# Single mutations in an antibody Fv against YgaV

The site on YgaV, a putative helix-turn-helix transcriptional regulator from Desulfuromonadia, poses a problem of mixed chemistry. Acidic and basic side chains lie among small nonpolar residues and exposed backbone, so a binder must cover the surface while accommodating both kinds of charge.

Target sequence: MTVEMPNEAVFRQQALILRILGHPVRLRIVAGLSGRCSCVKEIWECLGLPQAVVSQHLKVMKDNGILEARRDGTRVCYSLRNPQLAEMVKLLPLDR

Starting Fv: VH: QVKLVESGGGVVQPGRSLRLSCEASGFTFSFKEMHWVRQAPGKGLEWVAVIMWNGRIKYYADSVKGRFTISRDNSKNTVFMQMDSLRAEDTAVYYCHRMDWVGGEMDTYWGQGTLVTVSS VL: DIQMTQSPSTLSASVGDRVTITCRASQSVYDFLAWYQQKAGKAPKLLIYKASNLQSGVPSRFSGSGSETDFTLTISSLQPDDVATYYCQQYKNPAETFGQGTKVEIK

This is the structural model for those sequences.
């Protein structure tokens, strides 16, 4: 039997989102995405990383509700599900 | 606050070149795509070019492809557009532009524009 | 590039009329569509983003609807201050293409 804190499920979910964003590649993806959909090729070319590496990060972010994927012809494109995450990341001193 | 300032416009003859600059401040420039949009006198808005945040990925409107080159210098927070082989139909006010999330909603930023006139 | 086609090119209506402007994309842009208002000699002003979200400070008589390829901007009761040219713009792709514009006039 455990004592449940108020709003424990909400805090657990938000903590998971922050843990997922606690990776250099995933931070760069959130910082670089605008309000539009970005194709996988654009993302890994902008990052300068192999497609397989970027695809794994995108999958982790999608599976955890940070990104949503949409088919655009034969390509997959990603956008932020919650624009609040982009605003949060902008508070970080990433250009210093 | 976000500020975009364009410069480099002027009057030139067809076939000549101009270089436009857009100096940016008030945001994390290195992580944002930046656009040029133009508007000919009495005409509509026409998207011209975009440069992605690492400076290597660029897209151009068909009307300028092969003649215009967009570039950026992230150390100076500046976007450039080199316009070669200018034509009369390139006459327009050129805007530096971007969209982003601000305060939970989308917003857009435009410079004041710089006029390019191409005439004989 | 994604082609954006607006209709009509010019629209005349009386004060208080319901005005409808349509925009069609040559391929799906999902809901990554914006509407702008531009008055003579001024930079464009964002009215609506993500097809239907009203920007802060924009009068509630403006609304947007649609998704995928077909979009509509509606002014429920046209006012004199609404005389302007209106543009749709897709921002799904980095090539943020615009419609050709709709000039709205008062009769």
């Amino acid at each position: 039997m455990t004592v449940e804190m108020p709003n424990e499920a909400v805090f657990r979910q938000q903590a998971l989102i922050l843990r997922i964003l606690g990776h250099p590649v995933r931070l760069r993806i959130v910082a670089g995405l605008s309000g539009r959909c970005s194709c996988v090729k654009e993302i890994w070319e902008c990052l300068g990383l192999p497609q397989a590496v970027v695809s794994q990060h995108l999958k982790v972010m999608k599976d955890n509700g940070i990104l949503e994927a949409r088919r655009d012809g034969t390509r997959v494109c990603y956008s932020l599900r919650n624009p609040q995450l982009a605003e949060m990341v902008k508070l970080l001193p990433l250009d210093r | 606050q976000v500020k975009l300032v364009e410069s480099g416009g002027g009057v030139v003859q067809p076939g000549r070149s101009l270089r436009l600059s857009c100096e940016a401040s008030g945001f994390t420039f290195s992580f944002k795509e930046m656009h040029w949009v133009r508007q000919a006198p009495g005409k509509g808005l026409e998207w011209v070019a975009v440069i992605m945040w690492n400076g290597r990925i660029k897209y151009y409107a068909d009307s300028v492809k092969g003649r215009f080159t967009i570039s950026r210098d992230n150390s100076k927070n500046t976007v450039f557009m080199q316009m070669d082989s200018l034509r009369a139909e390139d006459t327009a006010v050129y805007y530096c532009h971007r969209m982003d999330w601000v305060g939970g909603e989308m917003d857009t930023y435009w410079g004041q524009g710089t006029l390019v006139t191409v005439s004989s | 590039d994604i082609q954006m086609t607006q209709s009509p090119s010019t629209l005349s209506a009386s004060v208080g009329d319901r005005v409808t402007i349509t925009c069609r994309a040559s391929q799906s842009v999902y809901d990554f569509l914006a509407w702008y208002q531009q008055k003579a000699g001024k930079a464009p002003k964002l009215l609506i983003y993500k097809a239907s979200n009203l920007q802060s400070g924009v009068p509630s008589r403006f609304s947007g609807s649609g998704s995928e390829t077909d979009f509509t901007l509606t002014i429920s009761s046209l006012q004199p201050d609404d005389v302007a040219t209106y543009y749709c713009q897709q921002y799904k792709n980095p090539a943020e293409t615009f419609g050709q514009g709709t000039k709205v006039e008062i009769k």

All structures and binding outcomes here are computed, not measured. HC and LC mark the antibody's heavy and light chains, each numbered sequentially; residues without a chain label belong to the target. Each mutant is made from, and compared with, the reference: the best design up to that point.

## 1. LC K92D

The mutation is K to D at LC position 92, in CDR-L3, where lysine forms a salt bridge with D72 and a backbone hydrogen bond with C37. For this mutant, binding probably deteriorates sharply. No reliable pose emerges, plausibly because an attraction to D72 becomes a repulsion. The starting design remains the reference.

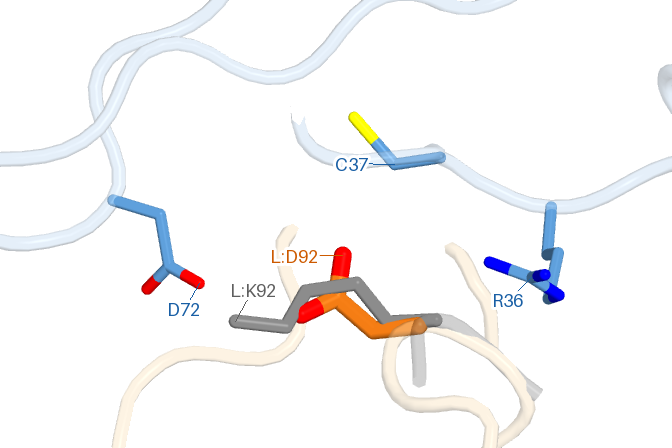
LC K92D laid onto the earlier pose near R36, C37 and D72, with the old side chain gray, the new one orange and target residues blue. Throughout, dashed lines are the polar contacts of just the one model drawn; the text goes by what most predictions agree on, which may be fewer bonds.

## 2. LC Y30W

In CDR-L1, Y to W at position 30 replaces a tyrosine that rests against R70 and hydrogen-bonds to the R71 backbone. According to the structural model, this increases binding. Tryptophan spans C37, R70 and D72, and HC V102 gains a backbone hydrogen bond to E87. The broader ring likely more than repays the lost bond. This mutant becomes the reference.

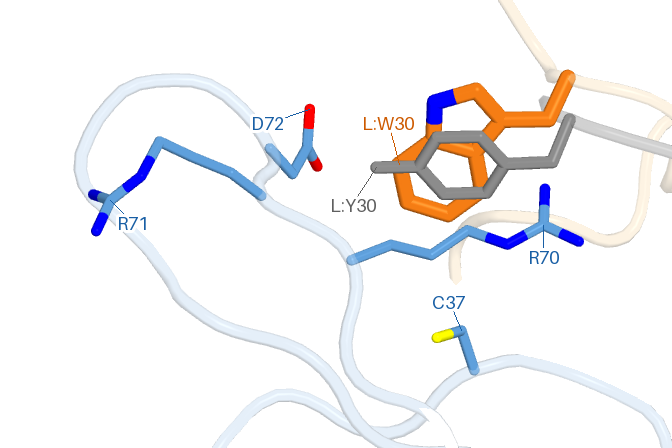
LC Y30W with C37, R70, R71 and D72.

## 3. HC Y59K

Y to K at HC position 59 removes a CDR-H2 hydrogen bond to E42. With this mutation, binding should persist essentially unchanged. Lysine only grazes E42 despite their opposite charges, suggesting that this contact contributes little. The reference stands.

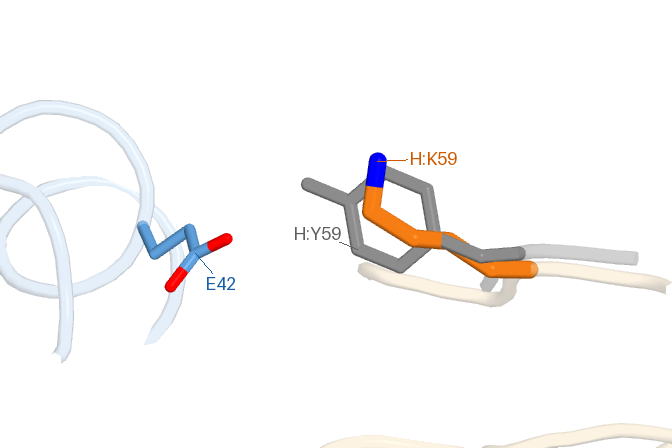
HC Y59K beside E42.

## 4. HC N54D

N to D at HC position 54 alters a CDR-H2 residue that touches C46 and hydrogen-bonds to the E45 backbone. The predicted affinity comes out about even with the reference. Aspartate keeps only marginal contact with C46, so the hydrogen bond appears dispensable. The mutation is not retained.

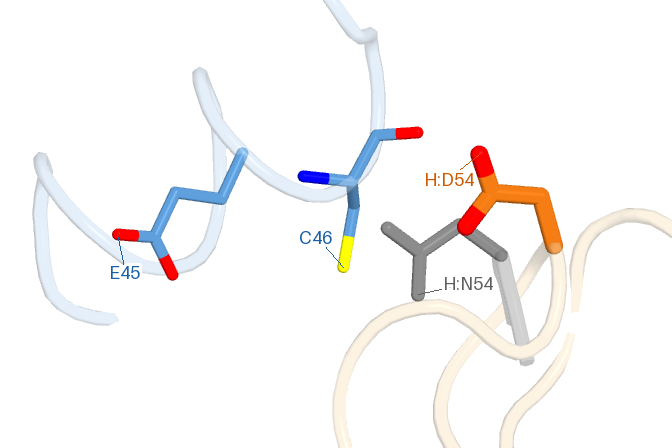
HC N54D with E45 and C46.

## 5. LC K92H

K to H at LC position 92 replaces the lysine paired with D72. The modelled complex is less tight than the reference. Histidine merely brushes R36, C37 and D72, although LC W30 picks up R71. Shorter and mostly neutral, histidine presumably cannot supply the salt bridge, which aspartate also lacks. Lysine stays.

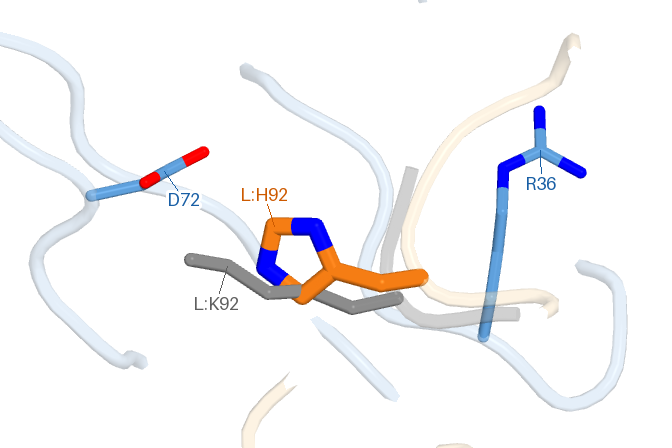
LC K92H with R36 and D72.

## 6. HC N54F

N to F at HC position 54 puts an aromatic ring in place of the amide contacting E45 and C46. The expectation is that this strengthens binding. Phenylalanine lies against R28, HC M52 reaches C46, and HC R56 reaches C46 and G48, while HC W53 loses its hydrogen bond to G32. Broader packing, which aspartate does not offer, is the likely benefit. This mutant is the new reference.

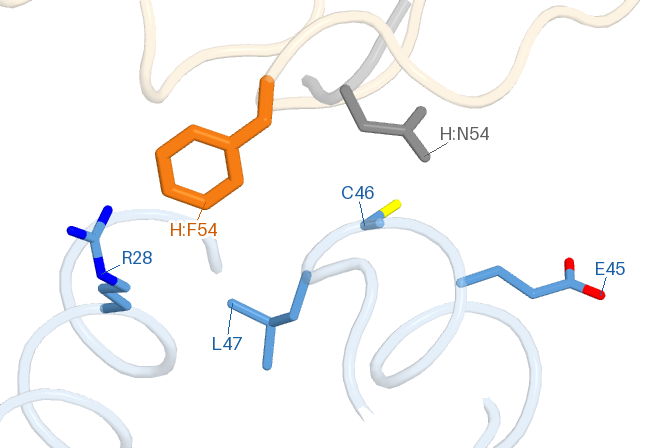
HC N54F with R28, E45, C46 and L47.

## 7. LC Y91T

Y to T at LC position 91 shrinks a CDR-L3 residue that covers G35. For this mutant, binding probably deteriorates. Threonine scarcely reaches R36, and HC W53's added contacts with G32 and L33 do not appear to compensate. Glycine has no side chain, so covering it likely takes a large partner. Tyrosine is kept.

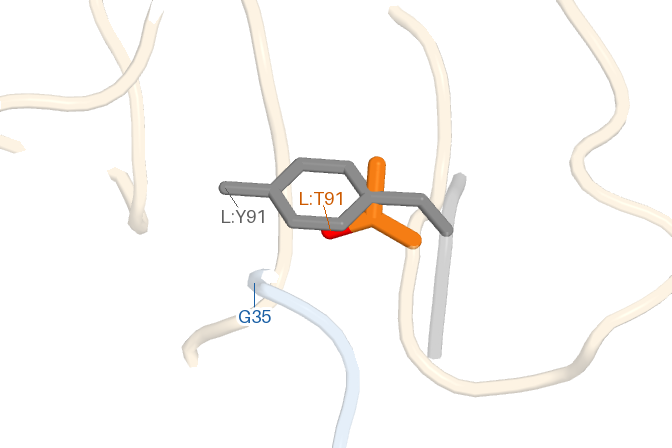
LC Y91T beside G35.

## 8. HC K32L

In CDR-H1, K to L at position 32 removes a hydrogen bond to the A31 backbone. The structural model indicates essentially unaffected binding. Leucine only skims K90. Hydrogen bonds appear to G32, S34 and R36, while contacts with D95, K90 and R70 are lost elsewhere; these changes may cancel. The reference is unchanged.

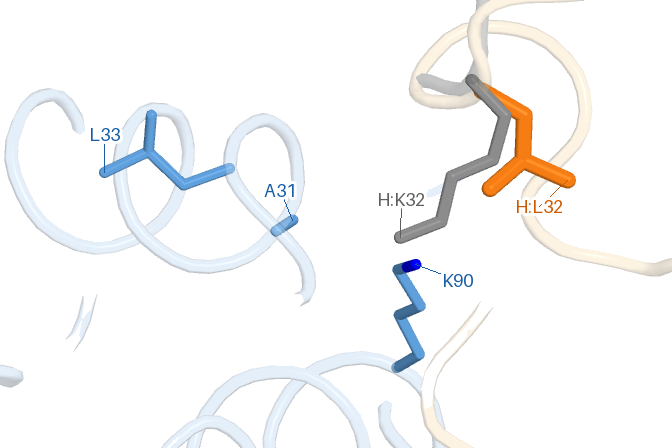
HC K32L with A31, L33 and K90.

## 9. HC F29Q

F to Q at HC position 29 alters a CDR-H1 residue whose backbone hydrogen-bonds to D95. With this mutation, binding should strengthen greatly. Glutamine keeps that bond and settles against K90, while HC T28 lets go of D95. A flexible polar side chain may suit these charged neighbours, though the contacts hardly explain so large a gain. The mutant becomes the reference.

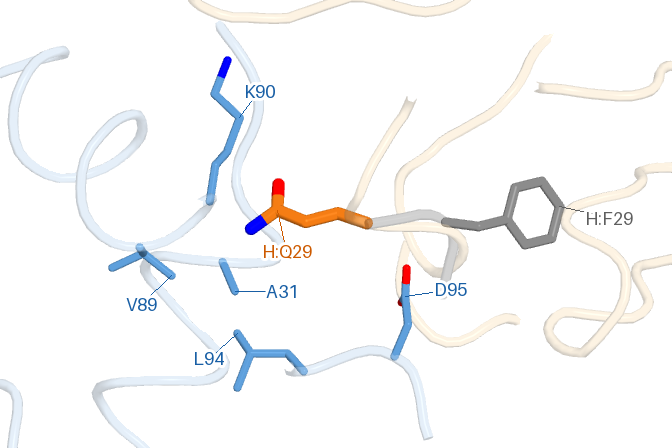
HC F29Q, with the old binder laid onto the new pose, near A31, V89, K90, L94 and D95.

## 10. HC D107E

D to E at HC position 107 lengthens a CDR-H3 residue with no persistent target contact. The computed affinity is about level with the reference. Glutamate also stays clear of the target and preserves the charge, which probably explains the indifference. Aspartate remains.

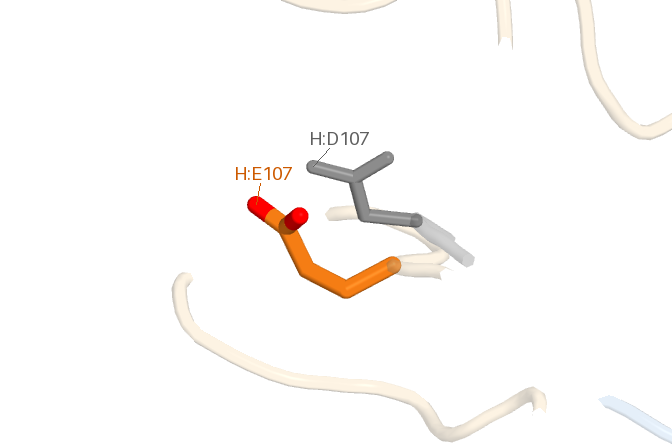
HC D107E, with no target residue close enough to draw.

## 11. LC W30Y

W to Y at LC position 30 restores the original residue where tryptophan now covers C37, R70, D72 and C77. The complex is predicted to be far less tight. Tyrosine contacts R75 instead, LC D31 loses its salt bridge with R70, and LC K50 leaves that arginine's vicinity. The larger ring seems to anchor this region, and it is kept.

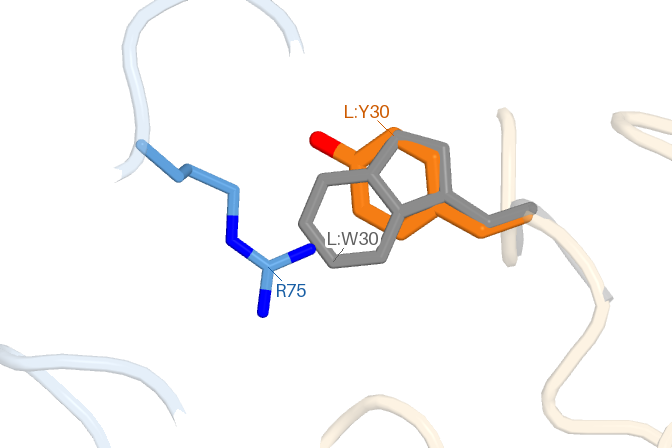
LC W30Y near R75, with the old binder laid onto the new pose.

## 12. HC M99D

M to D at HC position 99 replaces a CDR-H3 side chain resting against S34. This is expected to weaken binding severely. Aspartate makes no lasting contact, and although HC W101 takes over S34, links to A31, G48 and E87 disappear. A short, charged residue probably unsettles packing that methionine supports. The mutation is discarded.

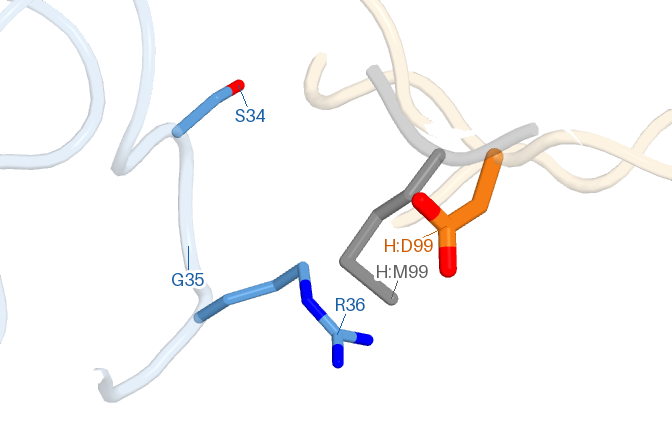
HC M99D with S34, G35 and R36.

## 13. HC F31K

F to K at HC position 31 replaces the CDR-H1 ring lying against A31 and L94. For this mutant, binding probably deteriorates drastically. The complex has no dependable pose, so the cause is uncertain, but a charged amine is a poor match for two nonpolar residues. Phenylalanine stays.

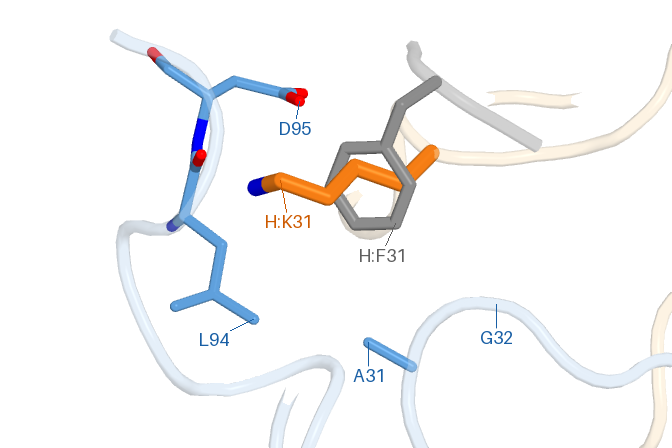
HC F31K laid onto the earlier pose near A31, G32, L94 and D95.

## 14. HC F31Y

F to Y at HC position 31 adds a hydroxyl to the ring contacting A31 and L94. According to the model, binding is essentially unaffected. Tyrosine keeps both contacts, suggesting that the ring matters and the hydroxyl is merely tolerated. The reference stands.

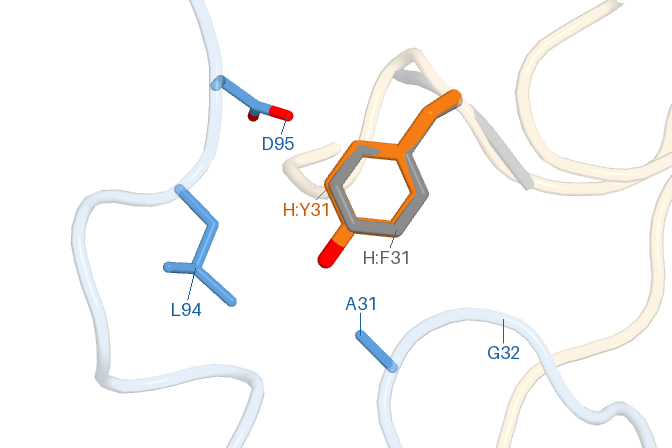
HC F31Y with A31, G32, L94 and D95.

## 15. HC F31P

F to P at HC position 31 places a backbone-constraining residue at the same A31 and L94 contact. Binding should weaken greatly. Proline holds no stable contact, and neighbouring HC S30 loses its hydrogen bonds to D95. Loop distortion likely compounds the loss of the aromatic ring. Proline is not adopted.

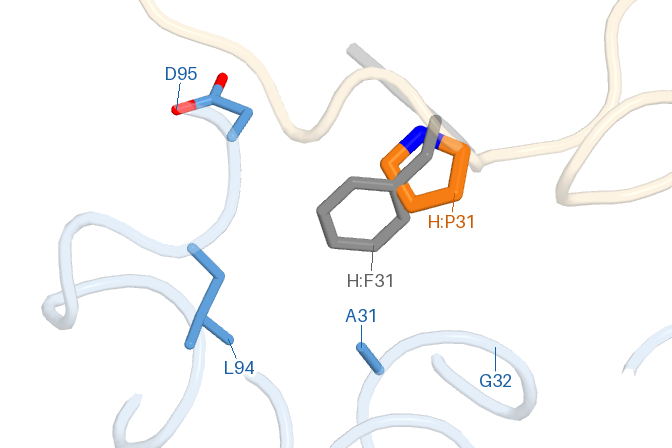
HC F31P with A31, G32, L94 and D95.

## 16. HC I57L

I to L at HC position 57 moves the branch point of a CDR-H2 side chain touching E45 and C46. The predicted affinity roughly matches the reference. Leucine retains both contacts and adds E42, so either aliphatic shape seems adequate. Isoleucine is retained.

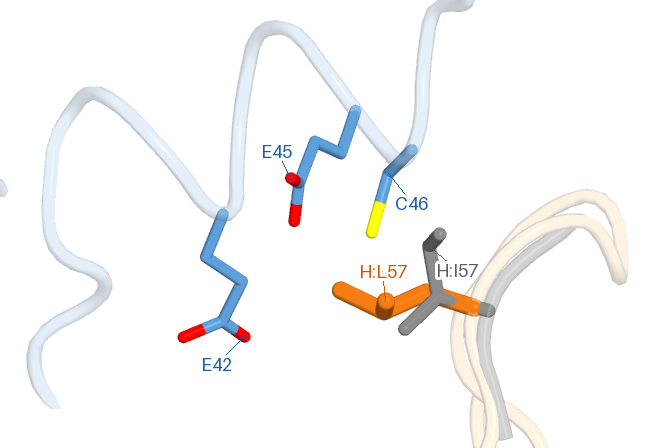
HC I57L with E42, E45 and C46.

## 17. HC F31S

F to S at HC position 31 sets a small polar residue where the ring meets A31 and L94. The modelled complex is less tight than the reference. Serine only grazes D95. HC K32 shifts from A31 to S34 and HC E33 moves against R36, while contacts from HC W101 to G35 and LC D31 to R70 lapse. Serine presumably leaves the nonpolar patch uncovered, and it is not kept.

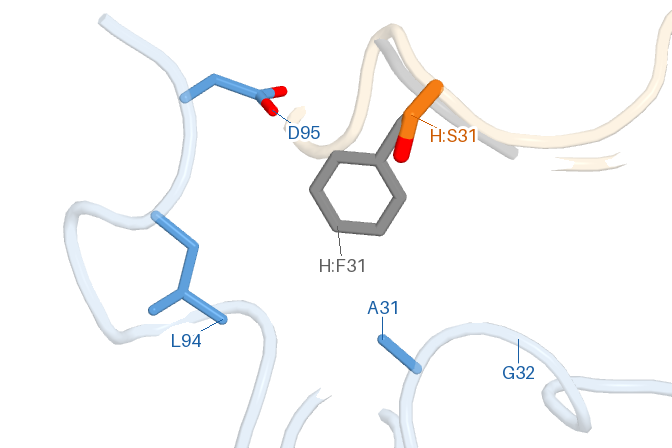
HC F31S with A31, G32, L94 and D95.

## 18. LC P94D

P to D at LC position 94 replaces a CDR-L3 proline resting against R36. The expectation is much weaker binding. Rather than pairing with R36, aspartate sits near E42. Repulsion between the acids, perhaps with lost loop rigidity, is the likely cause. The reference is unchanged.

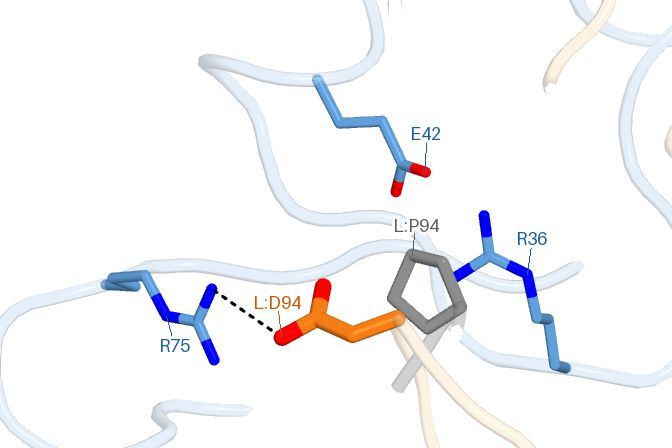
LC P94D with R36, E42 and R75.

## The final design and what the target favors

The best design is mutant 9, which carries LC Y30W, HC N54F and HC F29Q. Its interface is confidently modelled, and it is predicted to bind far better than the starting Fv.

Final Fv: VH: QVKLVESGGGVVQPGRSLRLSCEASGFTQSFKEMHWVRQAPGKGLEWVAVIMWFGRIKYYADSVKGRFTISRDNSKNTVFMQMDSLRAEDTAVYYCHRMDWVGGEMDTYWGQGTLVTVSS VL: DIQMTQSPSTLSASVGDRVTITCRASQSVWDFLAWYQQKAGKAPKLLIYKASNLQSGVPSRFSGSGSETDFTLTISSLQPDDVATYYCQQYKNPAETFGQGTKVEIK

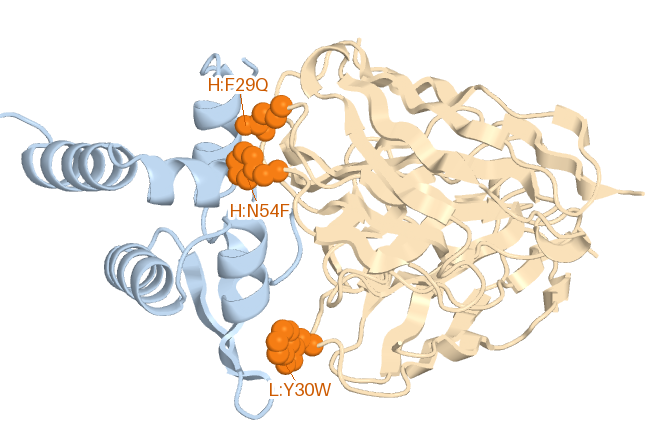
The whole final complex, with the target pale blue, the binder pale orange and side chains that differ from the start as orange spheres.

The predictions favor aromatic side chains at several points: tryptophan at LC 30 over C37, R70, D72 and C77; phenylalanine at HC 54 against R28 and L47; tyrosine at LC 91 over G35; and phenylalanine or tyrosine at HC 31 against A31 and L94. They also favor glutamine at HC 29 beside K90, lysine at LC 92 opposite D72, methionine at HC 99 against S34, and proline at LC 94 against R36.

HC W53, HC W101 and the salt bridges from HC E33 to R36, HC D100 to K90 and LC D31 to R70 also form part of the modelled interface, but are untested by mutation. HC positions 32, 57, 59 and 107 tolerate the substitutions tried. The predictions argue against acids facing D72 or E42, aspartate at HC 99, non-aromatic residues at HC 31, and smaller side chains at LC 30 and LC 91.